Q: The target is CopC, a copper resistance protein from Sphingomonadaceae, or possibly one domain of it: MSEVVEFPMRKLFITSGAVALAAALAPKALLAEARLVGSMPHADTTVSNPSRIVLTFNEPINPASVRAEVFMTGAPHSSAHKGMVGDDHTHRSWFMQDHAPTKIAIVGTQMRRDGKSIMLRFRRPLVEGRYRVDWSAAGHDNRTVTGRFTFKVN

The starting design is an 88-residue minibinder: MEAFLEAYIDWLRRLLAEPNPPVVPIYEFYDDDDDDGGDVNFLFVYRRGDDAKRLIIGVAPEDAPAFRAALEELARRNPNVEIPPPPQ

Predicted starting complex, target first:
């Protein structure tokens, strides 16, 4: 009998099987928010000449929900050393110097066919420096999750 | 059709219902490279004044007909969605 039962038994009469089905059909994906499971560059690593950043999630992401900002937060100190008199250039001491975050323009976004990998494209490969990625996304439940990671380019 | 593609269509429908929706040209194209099994790519360009944002969605060939049909329906209902014919 598939008669419509009023609001307490909306899809709930399916619930005698649905409680067991919800446990079986509510695997980790229904009970868990979207989560970043990988990135390229990997968090806290150093890479060379990246022209793209890839974010990989545990489940498909609504492409419209993806927001990302990329900042350069530090640069090699070598430009500050150019004016220094008396430095030993054969033992050039150079290091990352923090600066005010500089936003890097993202010229395009690409969602791969699995819906889990999102690629951020830049006009040119990222220059040497320290970078921060701030991101947000929503999966199947439309709950926004946020995160950030850093990497270095040498 | 994958659920995330349906979610995108729903979002686009809501975007087009705004009081001042953007113009959204949509371009279908194929990669020459075969490593992804011949994805059908859809480029979305959201234009509002001088601002434009670009999104490419790679779609499996088995989903592409349904996705294209949904986009064509949006274009029929929304003049701001433009699906130009493929170049000659």
């Amino acid at each position: 009998m598939s008669e419509v039962v009023e609001f307490p038994m909306r899809k709930l009469f399916i619930t005698s099987g649905a409680v067991a089905l919800a446990a079986a059909l509510a695997p980790k994906a229904l009970l868990a928010e979207a989560r970043l499971v990988g990135s390229m560059p990997h968090a806290d690593t150093t890479v060379s000449n990246p022209s793209r950043i890839v974010l990989t999630f545990n489940e498909p992401i609504n492409p419209a929900s993806v927001r990302a900002e990329v900042f350069m937060t530090g640069a090699p100190h070598s430009s500050a050393h150019k004016g220094m008199v008396g430095d030993d250039h054969t033992h050039r001491s150079w290091f990352m110097q923090d600066h005010a975050p500089t936003k890097i323009a993202i010229v395009g976004t690409q969602m791969r066919r699995d819906g889990k990998s999102i690629m951020l494209r830049f006009r040119r490969p990222l220059v040497e420096g320290r970078y921060r990625v701030d991101w947000s996304a929503a999966g199947h439940d439309n709950r926004t999750v946020t995160g950030r990671f850093t990497f270095k380019v040498n | 059709m994958e659920a995330f593609l349906e979610a995108y269509i729903d979002w686009l429908r809501r975007l087009l219902a705004e009081p001042n929706p953007p113009v959204v040209p949509i371009y279908e194209f194929y990669d020459d490279d075969d490593d992804d099994g011949g994805d059908v790519n859809f480029l979305f360009v959201y234009r509002r004044g001088d601002d434009a944002k670009r999104l490419i969605i790679g779609v499996a060939p088995e989903d592409a007909p349904a996705f294209r049909a949904a986009l064509e329906e949006l274009a029929r209902r929304n003049p701001n969605v433009e699906i130009p014919p493929p170049p000659q």

Where do they meet?

A: The binder's third strand pairs with a target strand, through backbone hydrogen bonds from binder Arg54, Ile56 and Gly58 to target Thr109 and Met111. Phe4, Ala7, Tyr8 and Trp11, on the binder's first helix, cover a patch around target Asn62, Pro63 and Ala64. A binder loop reaches target Arg113, with Asp39 forming a salt bridge. All structures and effects on binding here are computed, and none has been tested in an assay.

Q: Each mutant is compared with the template, the best design so far. What does the binder replacement K53R do?

A: It is predicted to improve binding. Lys53, on the third strand, has no lasting contact, whereas arginine hydrogen-bonds to the backbone of target Ala64 and Val66. Binder Leu55 also gains contact with target Pro63. Arginine's broad, donor-rich tip suits backbone carbonyls, which probably outweighs the like charge of nearby target Arg67. This mutant becomes the template.

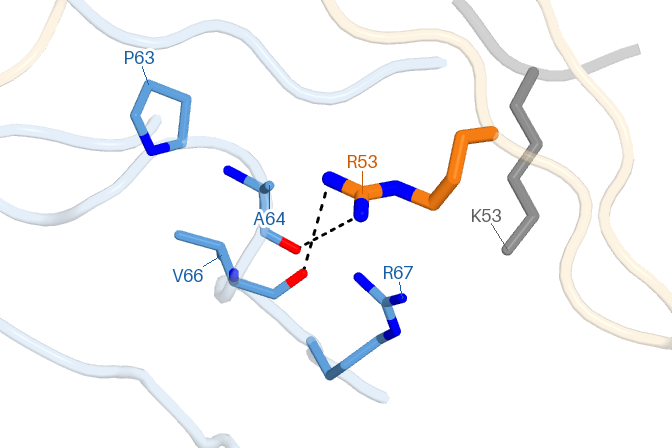
K53R, with the old side chain gray, the new one orange, and target Pro63, Ala64, Val66 and Arg67 blue. Only one of the repeated predictions is pictured each time, with dashes for its possible hydrogen bonds; the text goes by what most predictions agree on, which may be fewer bonds.

Q: What about R53V, R54D and A60P together?

A: They are predicted to impair binding severely, and no reliable pose emerges. Valine cannot make Arg53's side-chain hydrogen bonds. Aspartate reverses the charge of Arg54, which bonds to the backbone of target Val107 and Thr109, and proline constrains the loop where Ala60 touches target Arg113. Any of these could be responsible.

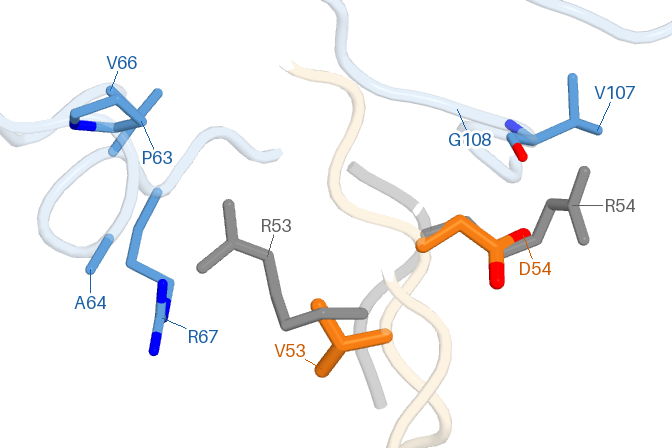
R53V and R54D laid onto the template's pose, near target Ala64, Val66, Arg67 and Val107.

Q: And D35E, in a binder loop?

A: Predicted binding is essentially unchanged, so the template stays. Asp35's salt bridge with target Arg112 disappears, as does binder Arg53's bond to target Val66, while binder Ala7 gains contact with target Asn62. The salt bridge seems dispensable.

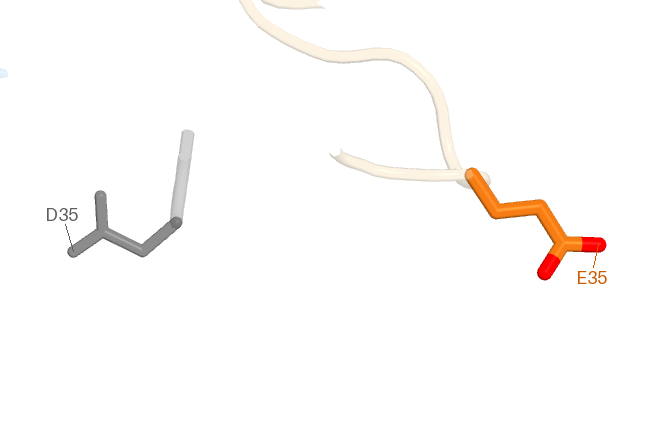
D35E, with the old binder laid onto the new pose and no target residue close enough to draw.

Q: How does a mutant with F4L, Y8L and A60E fare?

A: The combination is predicted to impair binding greatly, leaving its placement uncertain. In the template, Phe4 lies against target Pro60, Pro63, Met111, Asp114 and Gly115, and Tyr8 covers Pro63 and Ala64. Leucines may fill that space less well than rings, but glutamate also replaces the Ala60 beside target Arg113, so the cause is unresolved.

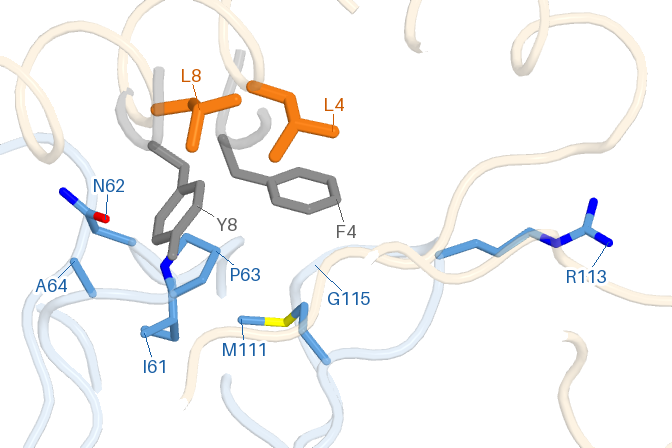
F4L and Y8L laid onto the template's pose, near target Pro63, Ala64 and Met111.

Q: What happens with F4Y?

A: This replacement is predicted to improve binding. The ring stays against target Pro63, Met111 and Gly115, trades Pro60 and Asp114 for Arg113, and hydrogen-bonds to the Arg113 backbone. Binder Ala7 also meets target Asn62. The likely benefit is a hydroxyl that finds a partner while the ring keeps its hydrophobic seat. Tyr4 joins the template.

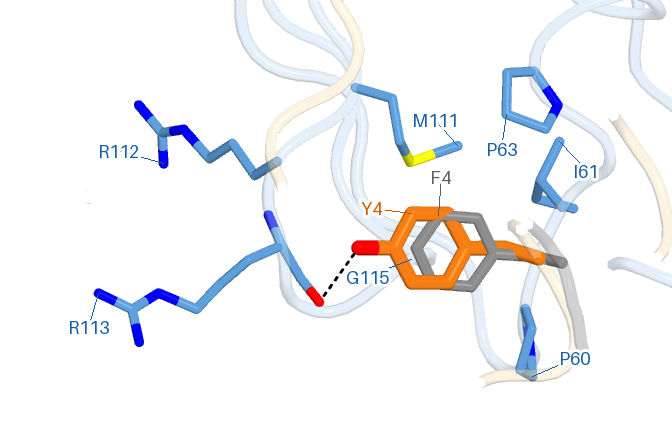
F4Y among target Pro63, Met111, Arg113 and Gly115.

Q: And I57W, on the third strand?

A: It is predicted to impair binding drastically, and the model cannot settle on a complex. Ile57 rests against target Pro63, between residues that pair with the target strand. A bulky indole there may crowd the two strands apart.

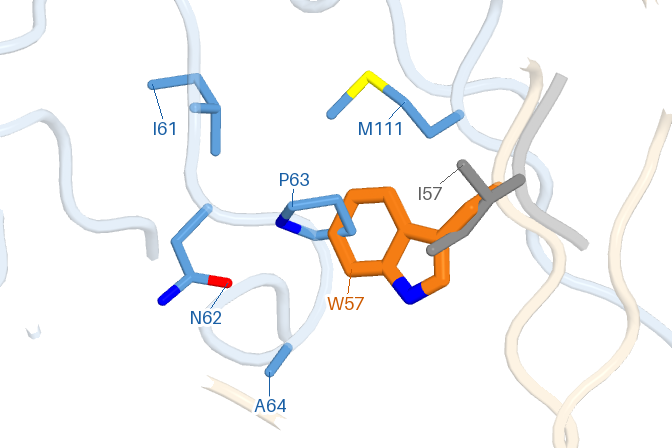
I57W laid onto the template's pose, near target Pro63 and Met111.

Q: What does I56H do next door?

A: Histidine is predicted to impair binding severely, with no dependable pose. Ile56 makes backbone hydrogen bonds with target Thr109 and Met111 and leans on Gln110. Histidine has the same backbone groups but lacks the beta branching that favors a strand, so the pairing may become less secure.

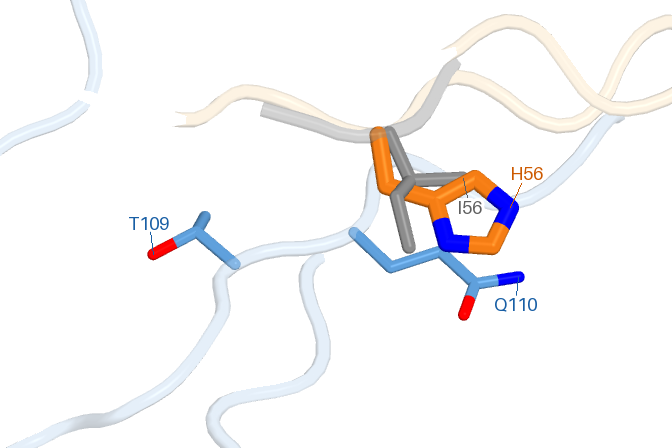
I56H laid onto the template's pose, beside target Thr109 and Gln110.

Q: What comes of M1N, Y8L and G58W?

A: Together they are predicted to impair binding greatly, and the binder has no trustworthy placement. Met1 has no regular contact to lose. Leucine removes Tyr8's ring from target Pro63 and Ala64, while tryptophan adds bulk where Gly58 pairs with target Met111. Both are plausible causes, though neither is isolated.

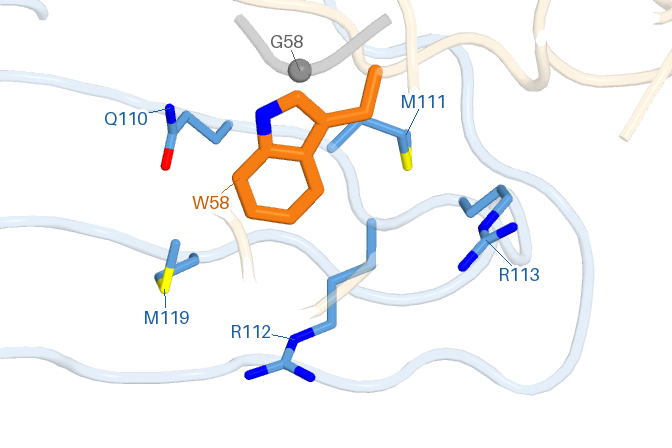
G58W near target Gln110, Met111, Arg112 and Arg113.

Q: How about D51E?

A: It makes no appreciable difference to predicted binding and is not kept. Either acid at this third-strand position forms a salt bridge with target Arg67, so the extra length appears unimportant.

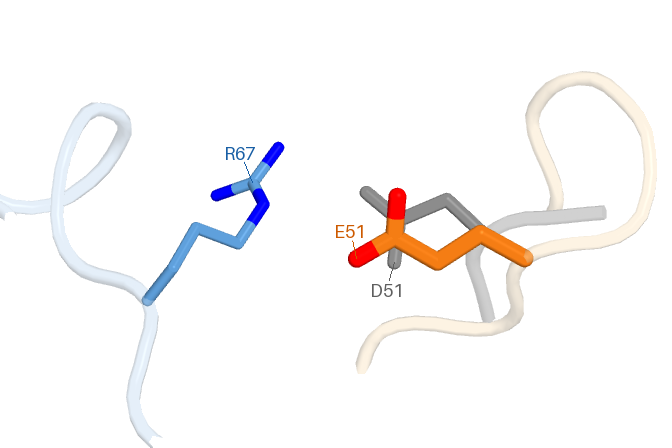
D51E beside target Arg67.

Q: And E6D, on the first helix?

A: Predicted binding stays about level, and so the template keeps Glu6. Neither side chain touches the target consistently, and the charge is the same.

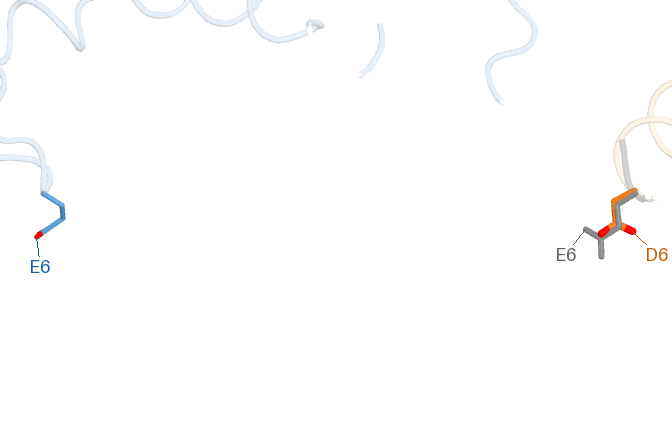
The binder's E6D, shown with the target's own Glu6.

Q: What do A7M, I57L and G58S do together?

A: This mutant is predicted to improve binding. Ala7 touches only target Asn62, but methionine stretches across Pro60, Ile61 and Asn62. Leu57 keeps target Pro63 and adds Met111. Ser58 preserves the backbone pairing with Met111, hydrogen-bonds to target Gln110 and touches Arg112. Binder Ala3 also meets target Pro60. A more fully filled interface probably explains the gain, though no single replacement can take the credit. All three enter the template.

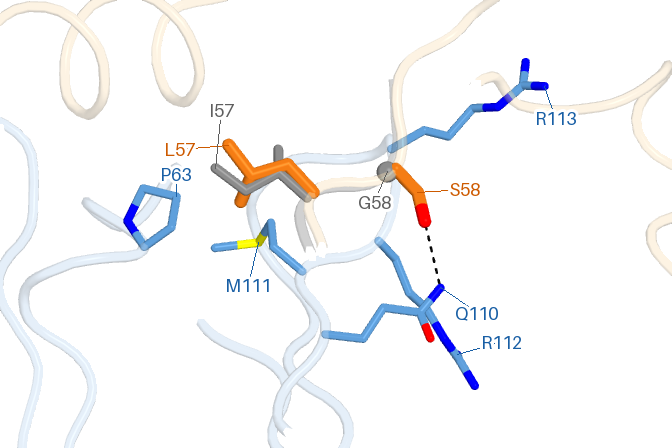
G58S and I57L against target Pro63, Gln110, Met111 and Arg112.

Q: What is the effect of W11Y?

A: Predicted binding hardly moves, and Trp11 stays. Tyrosine covers target Ala64 as tryptophan does, suggesting that a smaller ring suffices at this helix position.

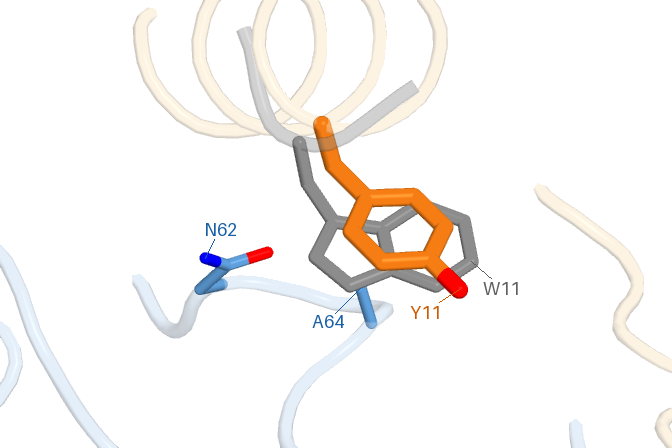
W11Y beside target Asn62 and Ala64.

Q: What about M7A, A52P and S58A?

A: They are predicted to impair binding severely, and no credible pose is found. The alanines remove Met7's reach across target Pro60, Ile61 and Asn62 and the hydroxyl of Ser58, which bonds to target Gln110. Yet earlier templates dock with Ala7 and without that hydroxyl. Suspicion therefore falls on proline: Ala52 makes no stable contact, but losing its backbone NH could distort the third strand. That remains an inference.

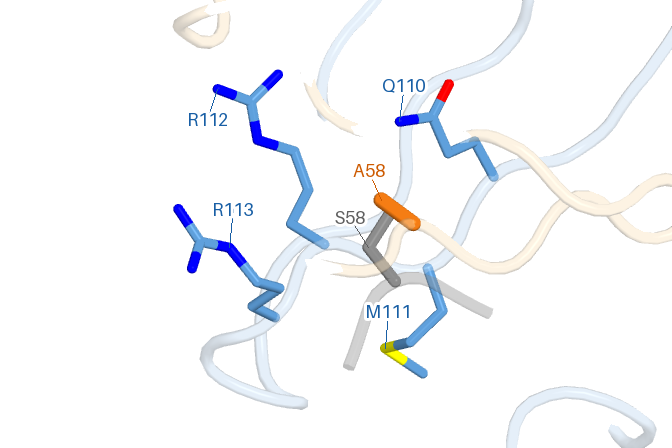
S58A near target Gln110, Met111 and Arg112.

Q: And I56T?

A: Binding is predicted to be much the same, so Ile56 remains. Threonine retains the backbone bonds to target Thr109 and Met111 and the contact with Gln110. It is polar but beta-branched, so the contrast with histidine suggests that shape matters more here than hydrophobicity.

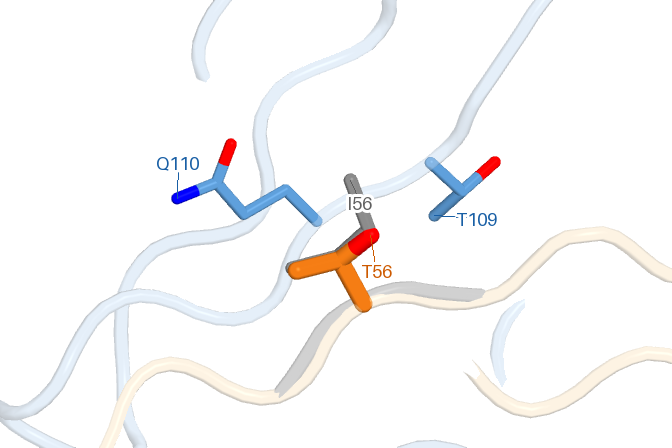
I56T beside target Thr109 and Gln110.

Q: How do Y8W, S58I and A60S fare?

A: The set is predicted to impair binding. Trp8 still covers target Pro63 and Ala64. Ile58 keeps the backbone pairing and spreads along target Gln110 to Arg113, but loses the hydrogen bond to Gln110. Ser60 only grazes target Arg113. Binder Tyr4 gains target Asp114, while binder Ala3 leaves target Pro60 and binder Arg53 loses its bond to target Ala64. The lost hydrogen bonds may outweigh the added packing, but the replacements cannot be judged separately.

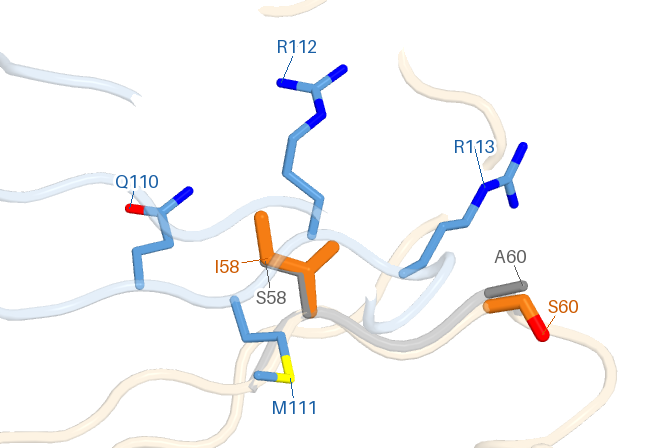
S58I and A60S near target Gln110, Met111, Arg112 and Arg113.

Q: What does W11F do?

A: It leaves predicted binding about where it is and is not adopted. Phenylalanine also sits against target Ala64, so neither the indole NH nor a hydroxyl seems necessary.

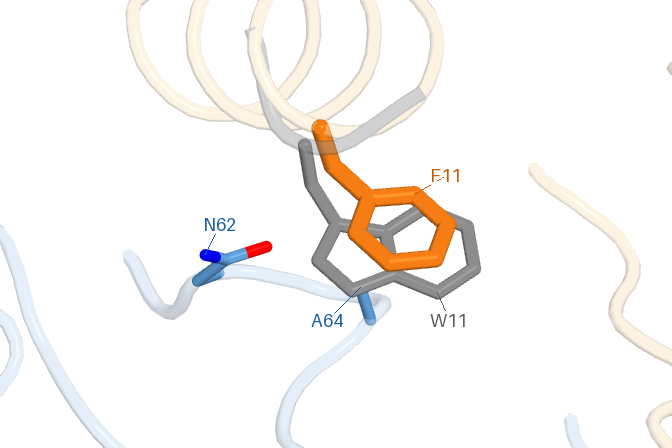
W11F beside target Asn62 and Ala64.

Q: And D39L, L55A and S58E?

A: This mutant is predicted to impair binding. Leu39 still touches target Arg113 but cannot form the salt bridge. Ala55 loses target Pro63 and only brushes Thr109. Glu58 keeps the bonds to target Gln110 and Met111, and adds a salt bridge with Arg112 and a hydrogen bond to the Arg113 backbone. Binder Ala3 and Ala60, however, lose target Pro60 and Arg113, respectively. The new polar contacts apparently fail to repay the losses, though glutamate's own effect is unknown.

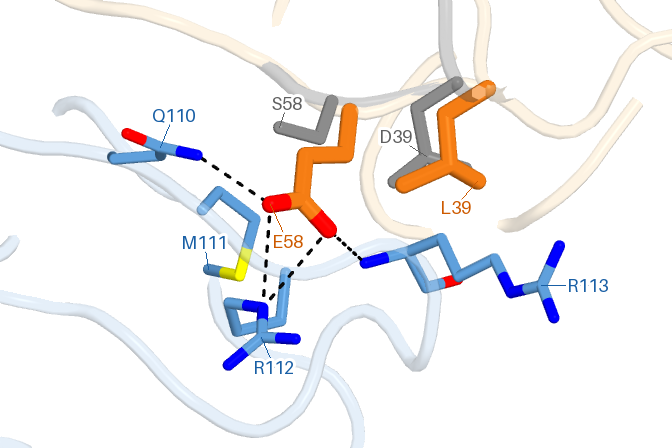
S58E and D39L near target Gln110, Arg112 and Arg113.

Q: What does D35E do in the current template?

A: Again, predicted binding shows no real change. This time neither acid holds a contact with the target, which fits a peripheral role for this loop position. Asp35 stays.

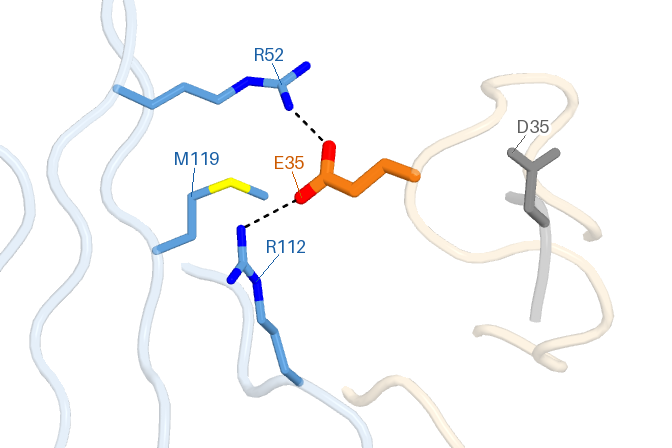
D35E, with the old binder laid onto the new pose, near target Arg52, Arg112 and Met119.

Q: Which design is best overall?

A: It carries F4Y, A7M, K53R, I57L and G58S. It is predicted to bind far better than the start, and its interface is modelled with confidence: MEAYLEMYIDWLRRLLAEPNPPVVPIYEFYDDDDDDGGDVNFLFVYRRGDDARRLILSVAPEDAPAFRAALEELARRNPNVEIPPPPQ

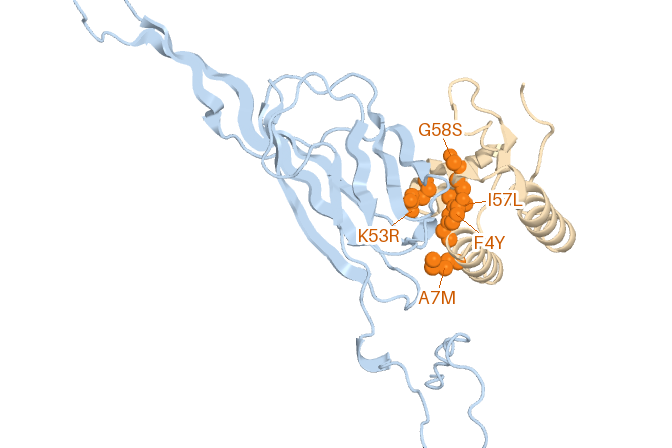
The final complex, with the target pale blue, the binder pale orange and the side chains that differ from the start as orange spheres.

Q: What does this target want from a binder?

A: The predictions favor a strand paired with target Thr109 and Met111 through binder positions 54, 56 and 58, beside a helix covering target Pro60 to Ala64. On the strand, they favor arginine at 53 to reach the target backbone, and beta-branched isoleucine or threonine at 56. The best design has leucines at 55 and 57 against target Pro63, and a small hydrogen-bonding serine at 58.

On the helix, they favor tyrosine at 4, offering both a ring and a hydroxyl, while any of the three aromatics tried serves at 11. Met7 and Tyr8 complete the cover. Acids at binder positions 39 and 51 face target Arg113 and Arg67. Support for Met7, Tyr8, Asp39, Leu55, Leu57 and Ser58 comes from combined replacements, so it is less certain.

The clearest things to avoid are histidine at 56 and tryptophan at 57. Combined mutants also counsel caution with proline in or near the pairing strand, leucine in place of the helix's rings, and large side chains at 58, even when they add contacts.